# Shaping a minibinder against a trafficking protein particle complex subunit

A phenylalanine on a helix sits at the centre of this site, flanked by histidines, with aspartates to one side and a second phenylalanine on a nearby strand. The target is a trafficking protein particle complex subunit from Alveolata, and the binder is a helical protein of 84 residues.

Target sequence: MARVLEHLPFQAPVWRSATTHQPHVNVLVIVAKGDCPIYEADLTPPGKRTDTSHLNQFVIHTALDLVDEIVWTTQSMYLRQVDKFNELMVSAWVTAGHIRLMLLHTHRNEDAIGKFFRELNELYTKLLANPFYEINRPICSPSFDQKVRQAARRHLS

Starting binder: SRELERQAEEVIRRARRKLEEGSLTEEEMMELLEMRFRVMERKRIGEEAEEAGVDASEEVREMERLMKIIEELMRAILRRVLEN

Folding the sequences together gives this model.
């Protein structure tokens, strides 16, 4: 991961950013081998988004250590909520190939999130059937991105 | 790897101090996250070397130690930033 995103000093303490008070967050990160993100999408409804990309990444990657511990204790692909910081929650799904679907959110409806993850798992499985896609590489398919966003509208609204 | 260990310890020390002072910046948080990636990558290389029969056990243990320290610090940062 490159550190080219931020070179400017901040005017106020970092923890007073707008991210500590977001009522609606939906950020999906798909993480492959080596904790390498291969897909990122801000699924937060338009008009409710804020620029929290650095904090979102920090939270998601912090939760990966818990995912890696929990996966050894269960047979379920859907791990449910694995981490929480006040109203910010991280839910996870681990595919058979150990790809981790990480959702940063403020919902409390794990059933809806589980349905979302199941649809994502199906989309990812179809992507793997494409002979031109190499596993663990960034997902750059506009069709995949469109279907992810459609699934989010169906389940996370 | 000895240089990475030194760099990791310096990044950890600075982040911990800045967290206690209340002056930790987003750039410094991302620097800590980047160090986690670098330490994890070195650990993985060492593990692959051991599978190929090369003794890298000391390096793997040291990288694992640094990973745990970084992960604990990252969580402490998040609790301070996101929780009262």
């Amino acid at each position: 991961m490159a550190r080219v995103l931020e070179h400017l000093p901040f005017q106020a303490p970092v923890w007073r950013s707008a991210t500590t008070h977001q009522p609606h967050v939906n950020v999906l990160v798909i993480v492959a081998k080596g904790d390498c993100p291969i897909y990122e999408a801000d699924l937060t409804p338009p008009g409710k988004r804020t620029d929290t990309s650095h904090l979102n990444q920090f939270v998601i990657h912090t939760a990966l250590d818990l995912v890696d511990e929990i996966v050894w204790t269960t047979q379920s692909m859907y791990l449910r909520q694995v981490d929480k910081f006040n109203e910010l929650m991280v839910s996870a799904w681990v595919t058979a190939g150990h790809i981790r679907l990480m959702l940063l959110h403020t919902h409390r409806n794990e059933d809806a999130i589980g349905k979302f993850f199941r649809e994502l798992n199906e989309l990812y499985t179809k992507l793997l059937a494409n002979p031109f896609y190499e596993i663990n590489r960034p997902i750059c398919s506009p069709s995949f991105d469109q279907k992810v966003r459609q699934a989010a509208r169906r389940h996370l609204s | 790897s000895r240089e990475l260990e030194r760099q990791a310890e310096e990044v950890i020390r600075r982040a911990r101090r800045k967290l206690e002072e209340g002056s930790l910046t987003e750039e410094e948080m991302m620097e800590l996250l980047e160090m986690r990636f670098r330490v994890m990558e070195r650990k993985r290389i060492g593990e692959e070397a051991e599978e190929a029969g090369v003794d890298a056990s000391e390096e793997v243990r040291e990288m694992e130690r640094l990973m745990k320290i970084i992960e604990e610090l990252m969580r402490a940062i998040l609790r301070r930033v996101l929780e009262n």

All structures and binding effects here are predicted by a model, and none comes from an experiment.

The central phenylalanine is the target's F58, which the binder meets with helices 2 and 3. Each variant carries one or two swaps in the binder and is compared with the reference, the best design so far.

## 1. What does L82S do?

The calculation strongly disfavors L82S. At the end of binder helix 3, leucine rests against target L55, F85 and L88, and its backbone hydrogen-bonds to target N86. Serine keeps only F85. The binder shifts, and its R75 loses a salt bridge to target D83. A small polar side chain probably cannot fill this hydrophobic patch.

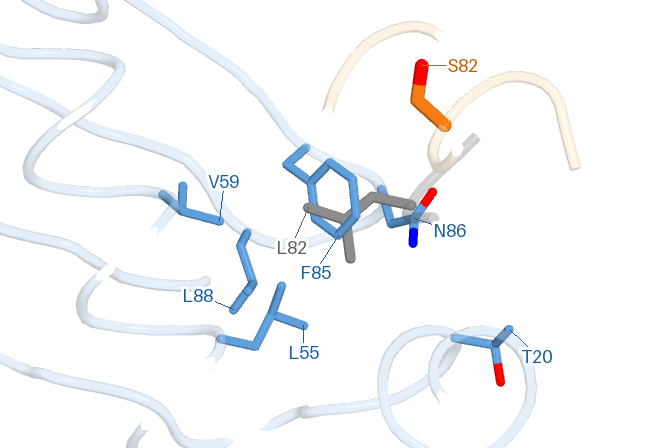
L82S near target L55, F85 and L88, with the old side chain in gray, the new one in orange and target residues in blue. Here and below, any dashes link polar atoms that lie close in one sampled model; the text follows the consensus of the predictions, so the two can differ.

## 2. How does R44H/M74R fare?

R44H/M74R ranks far worse. In the reference, binder R44 on helix 2 grazes target G34, while M74 on helix 3 lies against target F58 and T62. The variant cannot be placed reliably. Putting a charge into methionine's largely nonpolar surroundings is a plausible cause, but neither swap is tested alone.

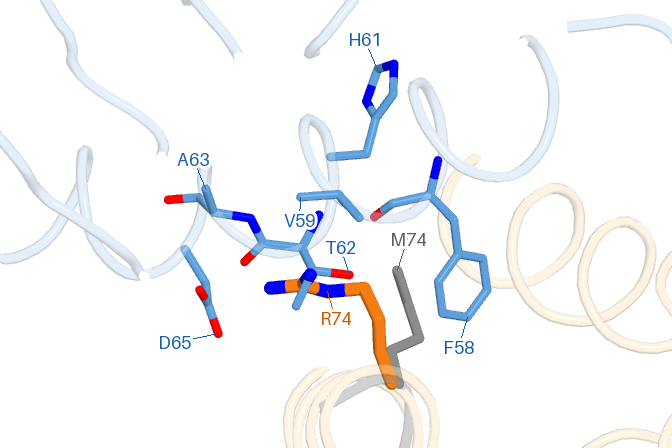
M74R near target F58 and T62, with the variant laid onto the earlier design's pose.

## 3. What follows from E26Y/R79Q?

E26Y/R79Q leaves the ranking essentially unchanged, so the reference stays. On binder helix 2, glutamate contacts target F10, whereas tyrosine only brushes F10, H54 and L55. At binder position 79, arginine and glutamine both just reach target F85. Binder R75 loses its hydrogen bond to the target's T62 backbone. Both swapped positions appear fairly peripheral.

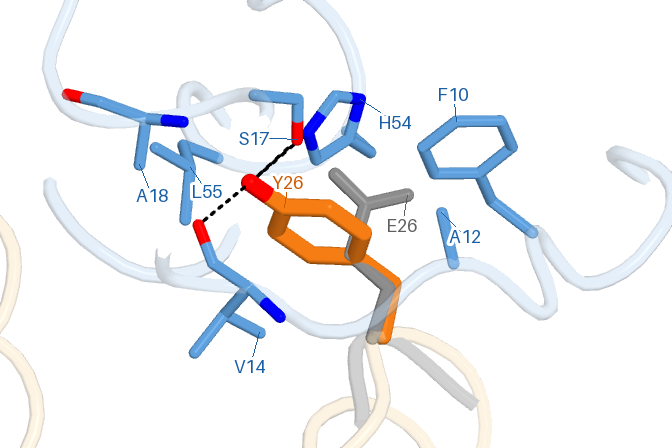
E26Y near target F10, H54 and L55.

## 4. Does S23T matter?

S23T ranks better and becomes the reference. Serine in this binder loop has no consistent partner, and threonine makes only glancing contact with target H7. Nearby, binder E26 moves from target F10 to H54. The branched side chain may settle the loop ahead of helix 2, though the contacts do not clearly explain the gain.

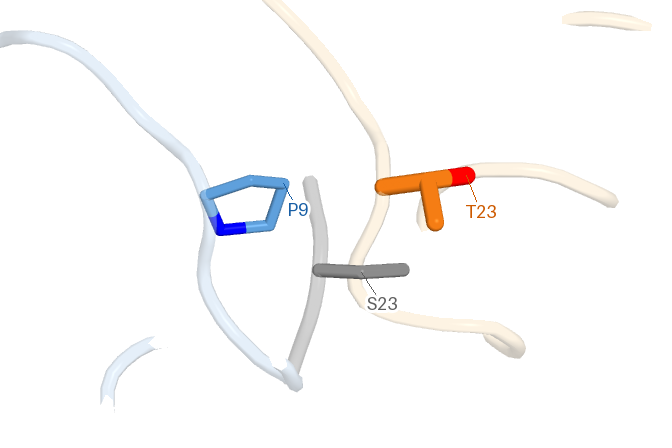
S23T near target P9.

## 5. What happens with T25E/M30D?

With T25E/M30D, the modelled interface deteriorates sharply. Binder loop residue T25 skims target F10, and glutamate there finds no stable partner. On helix 2, aspartate keeps methionine's contact with target H54 and adds a hydrogen bond to it. However, binder E26 loses its own hydrogen bond to H54, binder F37 leaves target H61, and binder M74 leaves target T62. The new bond seems to replace an existing one while packing suffers elsewhere.

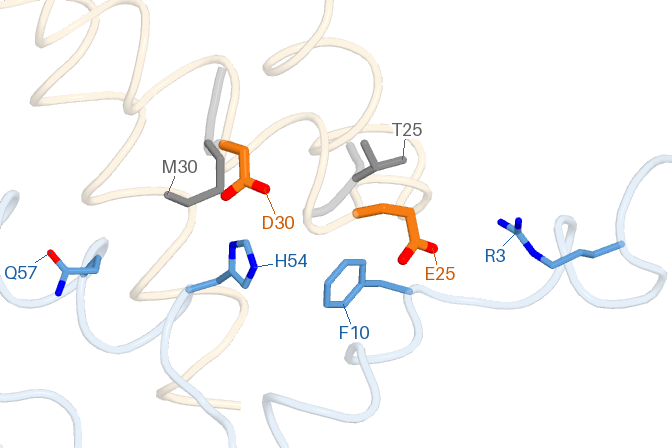
M30D and T25E near target F10, H54 and Q57.

## 6. What is the effect of R36K/L78E?

R36K/L78E is heavily disfavored by the calculation. On binder helix 2, R36 forms a salt bridge with target D35, but lysine pairs with target D65 instead. On helix 3, L78 nestles among target F58, V59, T62 and F85. Glutamate retains only T62 and F85 and brings its negative charge close to target D83. The binder moves, and its R75 loses the salt bridge to D83. Lost hydrophobic contact and repulsion probably both contribute.

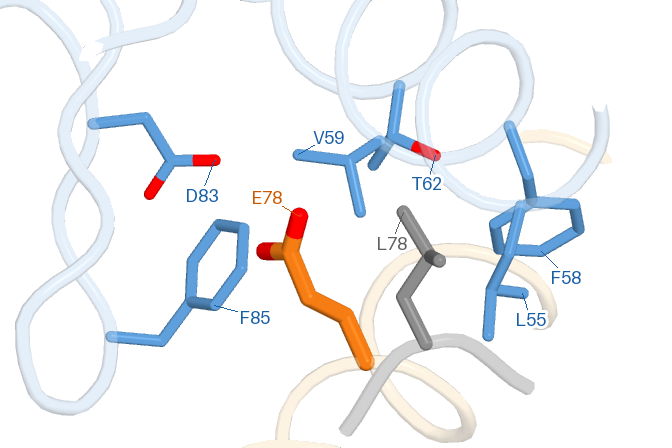
L78E among target F58, V59, T62, D83 and F85.

## 7. How does M29F/R36V compare?

M29F/R36V ranks well below the reference, and its binding position is uncertain. Binder M29 on helix 2 normally lies against target F58, where a rigid ring may fit less easily than a flexible chain. Valine cannot reproduce binder R36's salt bridge to target D35. Either swap could be responsible.

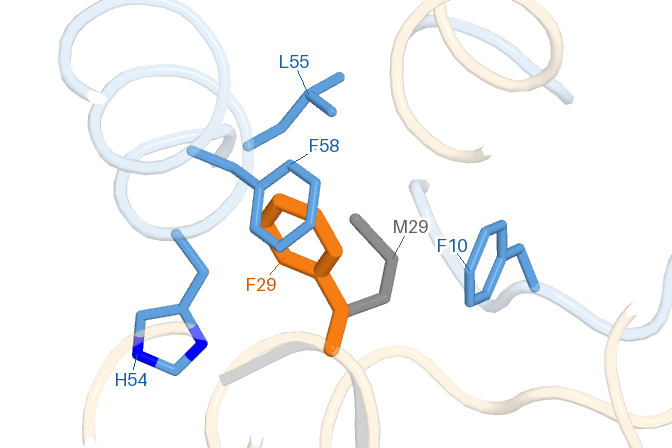
M29F near target F10, H54 and F58, with the variant laid onto the earlier design's pose.

## 8. What does L78Y change?

L78Y makes the modelled interface deteriorate severely. The model finds no dependable arrangement for the complex, so tyrosine's contacts are unknown. This single swap shows that binder position 78 is sensitive in its own right. The hollow formed by target F58, V59, T62 and F85 seems to suit leucine's shape and nonpolar character.

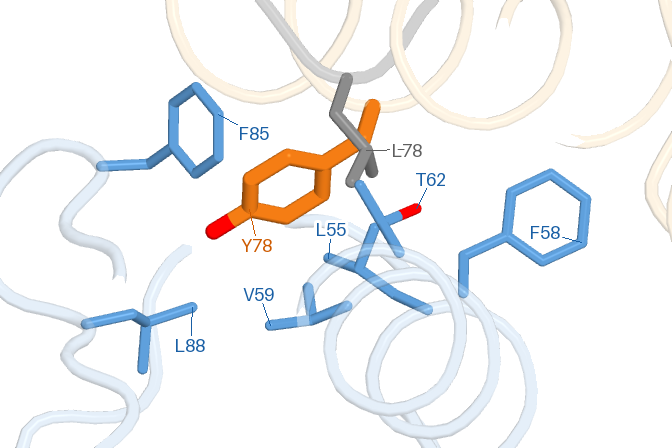
L78Y among target F58, V59, T62 and F85.

## 9. Where does R36F/R79Y rank?

R36F/R79Y ranks far worse. Binder position 36 trades its salt bridge with target D35 for contact with target F58 and H61, and tyrosine at binder position 79 settles against target F85. The binder repositions, gaining contacts with target F10 and L55, while its E26, L33 and L78 lose target H54, H61 and T62, respectively. The new contacts apparently do not make up for those displaced.

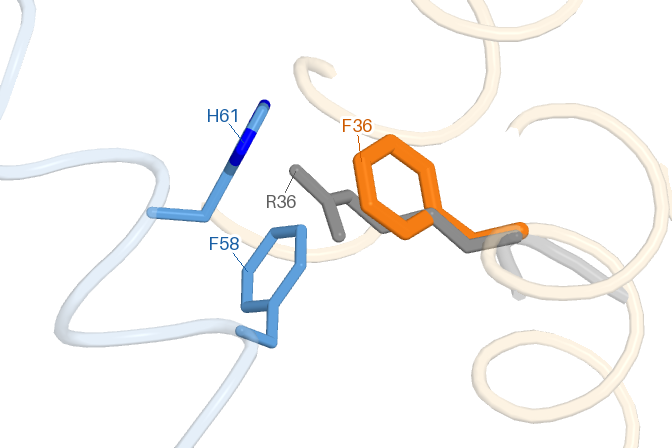
R36F near target F58 and H61, with the old binder laid onto the new pose.

## 10. What comes of M29H/I77E?

The calculation disfavors M29H/I77E by a wide margin. Binder M29 and I77 reach target F58 from helices 2 and 3, and with both replaced the complex has no trustworthy placement. Polar and charged side chains are likely poor substitutes for a hydrophobic cover over that ring.

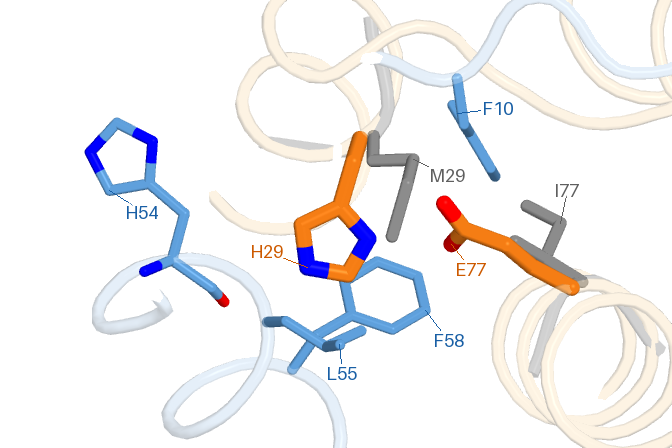
M29H and I77E near target F58, with the variant laid onto the earlier design's pose.

## 11. How does the model treat L78A/E83L?

L78A/E83L ranks much worse, and the model cannot settle on how it docks. Alanine is presumably too short to span target F58, V59, T62 and F85 as binder L78 does. Binder E83, in the terminal loop, also contacts F85, so its replacement may share in the loss.

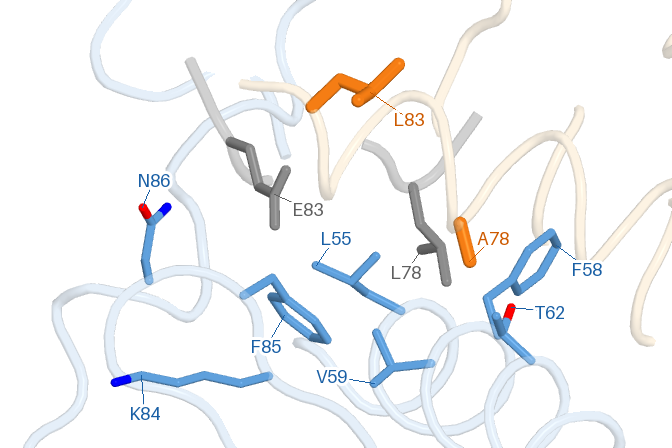
L78A and E83L near target F58, V59 and F85.

## 12. What does F37M/L78F bring?

The modelled interface deteriorates greatly with F37M/L78F, leaving the binder's position unresolved. Methionine removes the ring that binder F37 sets against target P37 and H61. Phenylalanine keeps binder position 78 hydrophobic but makes it bulkier. Together with L78Y, this suggests that an aromatic ring fits poorly there, although F37M clouds the comparison.

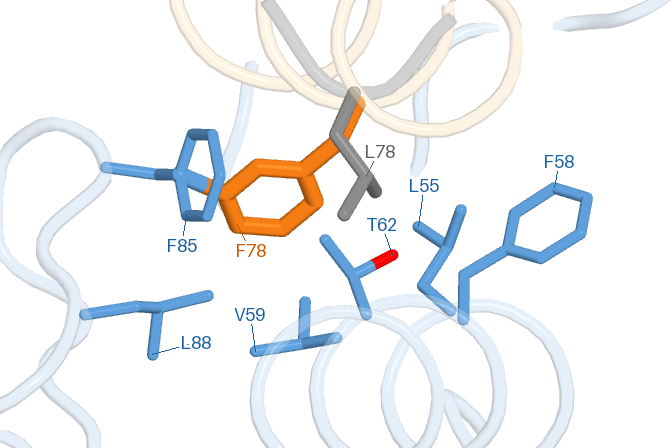
L78F among target F58, V59, T62 and F85.

## 13. What is the result of M40L/E71N?

M40L/E71N is favored by the calculation, and both swaps join S23T in the reference. On binder helix 2, leucine keeps methionine's contacts with target G34 and D35, and binder F37 gains contact with D35. On helix 3, E71 sits close to the similarly charged target D65, whereas neutral asparagine hydrogen-bonds to it. Relief of that repulsion is a likely explanation, though the swaps are not separated.

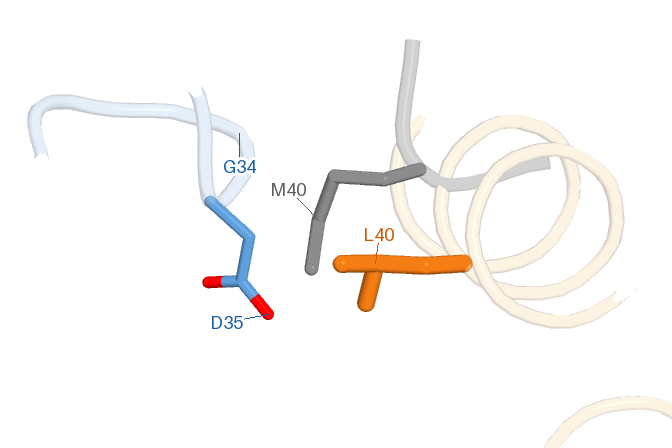
M40L beside target G34 and D35.

## 14. How does F37Y/R79P turn out?

F37Y/R79P falls far down the ranking. Tyrosine at binder position 37 adds a hydrogen bond to target H61 but gives up contact with target D35. Proline loses binder R79's contact with target F85, and binder E83 also leaves that ring. Lacking a backbone amide hydrogen, proline may distort helix 3, so the tyrosine cannot be judged separately.

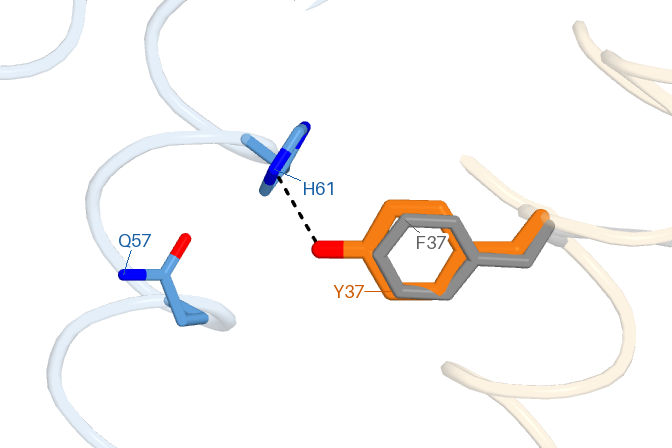
F37Y near target Q57 and H61, with the old binder laid onto the new pose.

## 15. What happens with L40A/R44Y?

The modelled interface improves with L40A/R44Y, and both swaps are kept. Alanine at binder position 40 retains target D35 but releases G34. One helical turn along, tyrosine lies against target K33 and G34, where arginine only grazed G34. The smaller residue may make room for the ring. Binder F37 moves from target D35 to P37, and binder R75 gains a salt bridge to target D65 as binder N71 loses its hydrogen bond there.

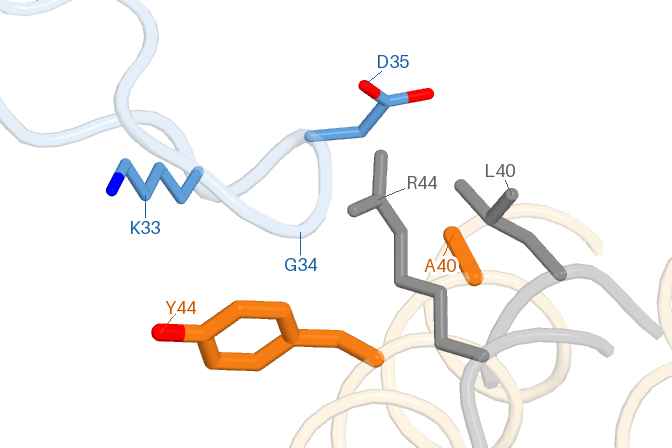
R44Y and L40A beside target K33, G34 and D35.

## What this target wants from a binder

The best design carries S23T, M40A, R44Y and E71N. It ranks far better than the start, and its interface is predicted with confidence.

Final binder: SRELERQAEEVIRRARRKLEEGTLTEEEMMELLEMRFRVAERKYIGEEAEEAGVDASEEVREMERLMKIINELMRAILRRVLEN

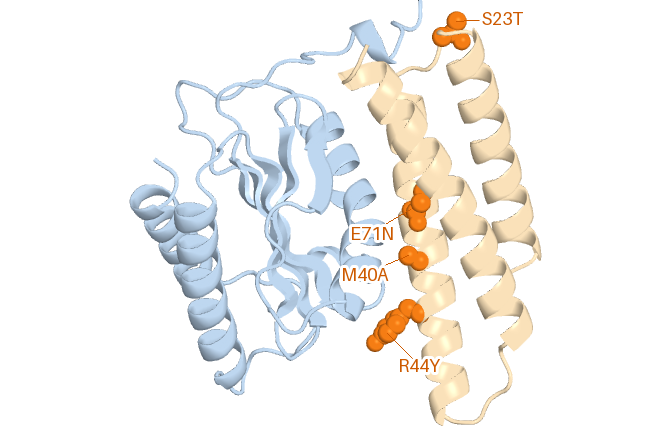
The whole final complex, with the target in pale blue, the binder in pale orange and side chains that differ from the start as orange spheres.

The predictions favor a nonpolar core, with binder M29, L33, M74, I77 and L78 surrounding target F58. The clearest preferences are for leucine at binder position 78, between target F58 and F85, and at 82, against target L55, F85 and L88. Binder E26 and M30 meet target H54, while binder F37 covers target P37 and H61.

Along the acidic edge, the favored designs keep binder R36 opposite target D35, and binder R75 opposite target D65 and D83, with neutral asparagine at binder position 71. They also pair a small residue at binder position 40 with tyrosine at 44, and have threonine at 23.

The calculations argue against polar or charged swaps in the core, rings or alanine at binder position 78, loss of binder R36, and proline in helix 3. Most of these warnings rest on paired swaps, so they are less certain than those against L78Y and L82S.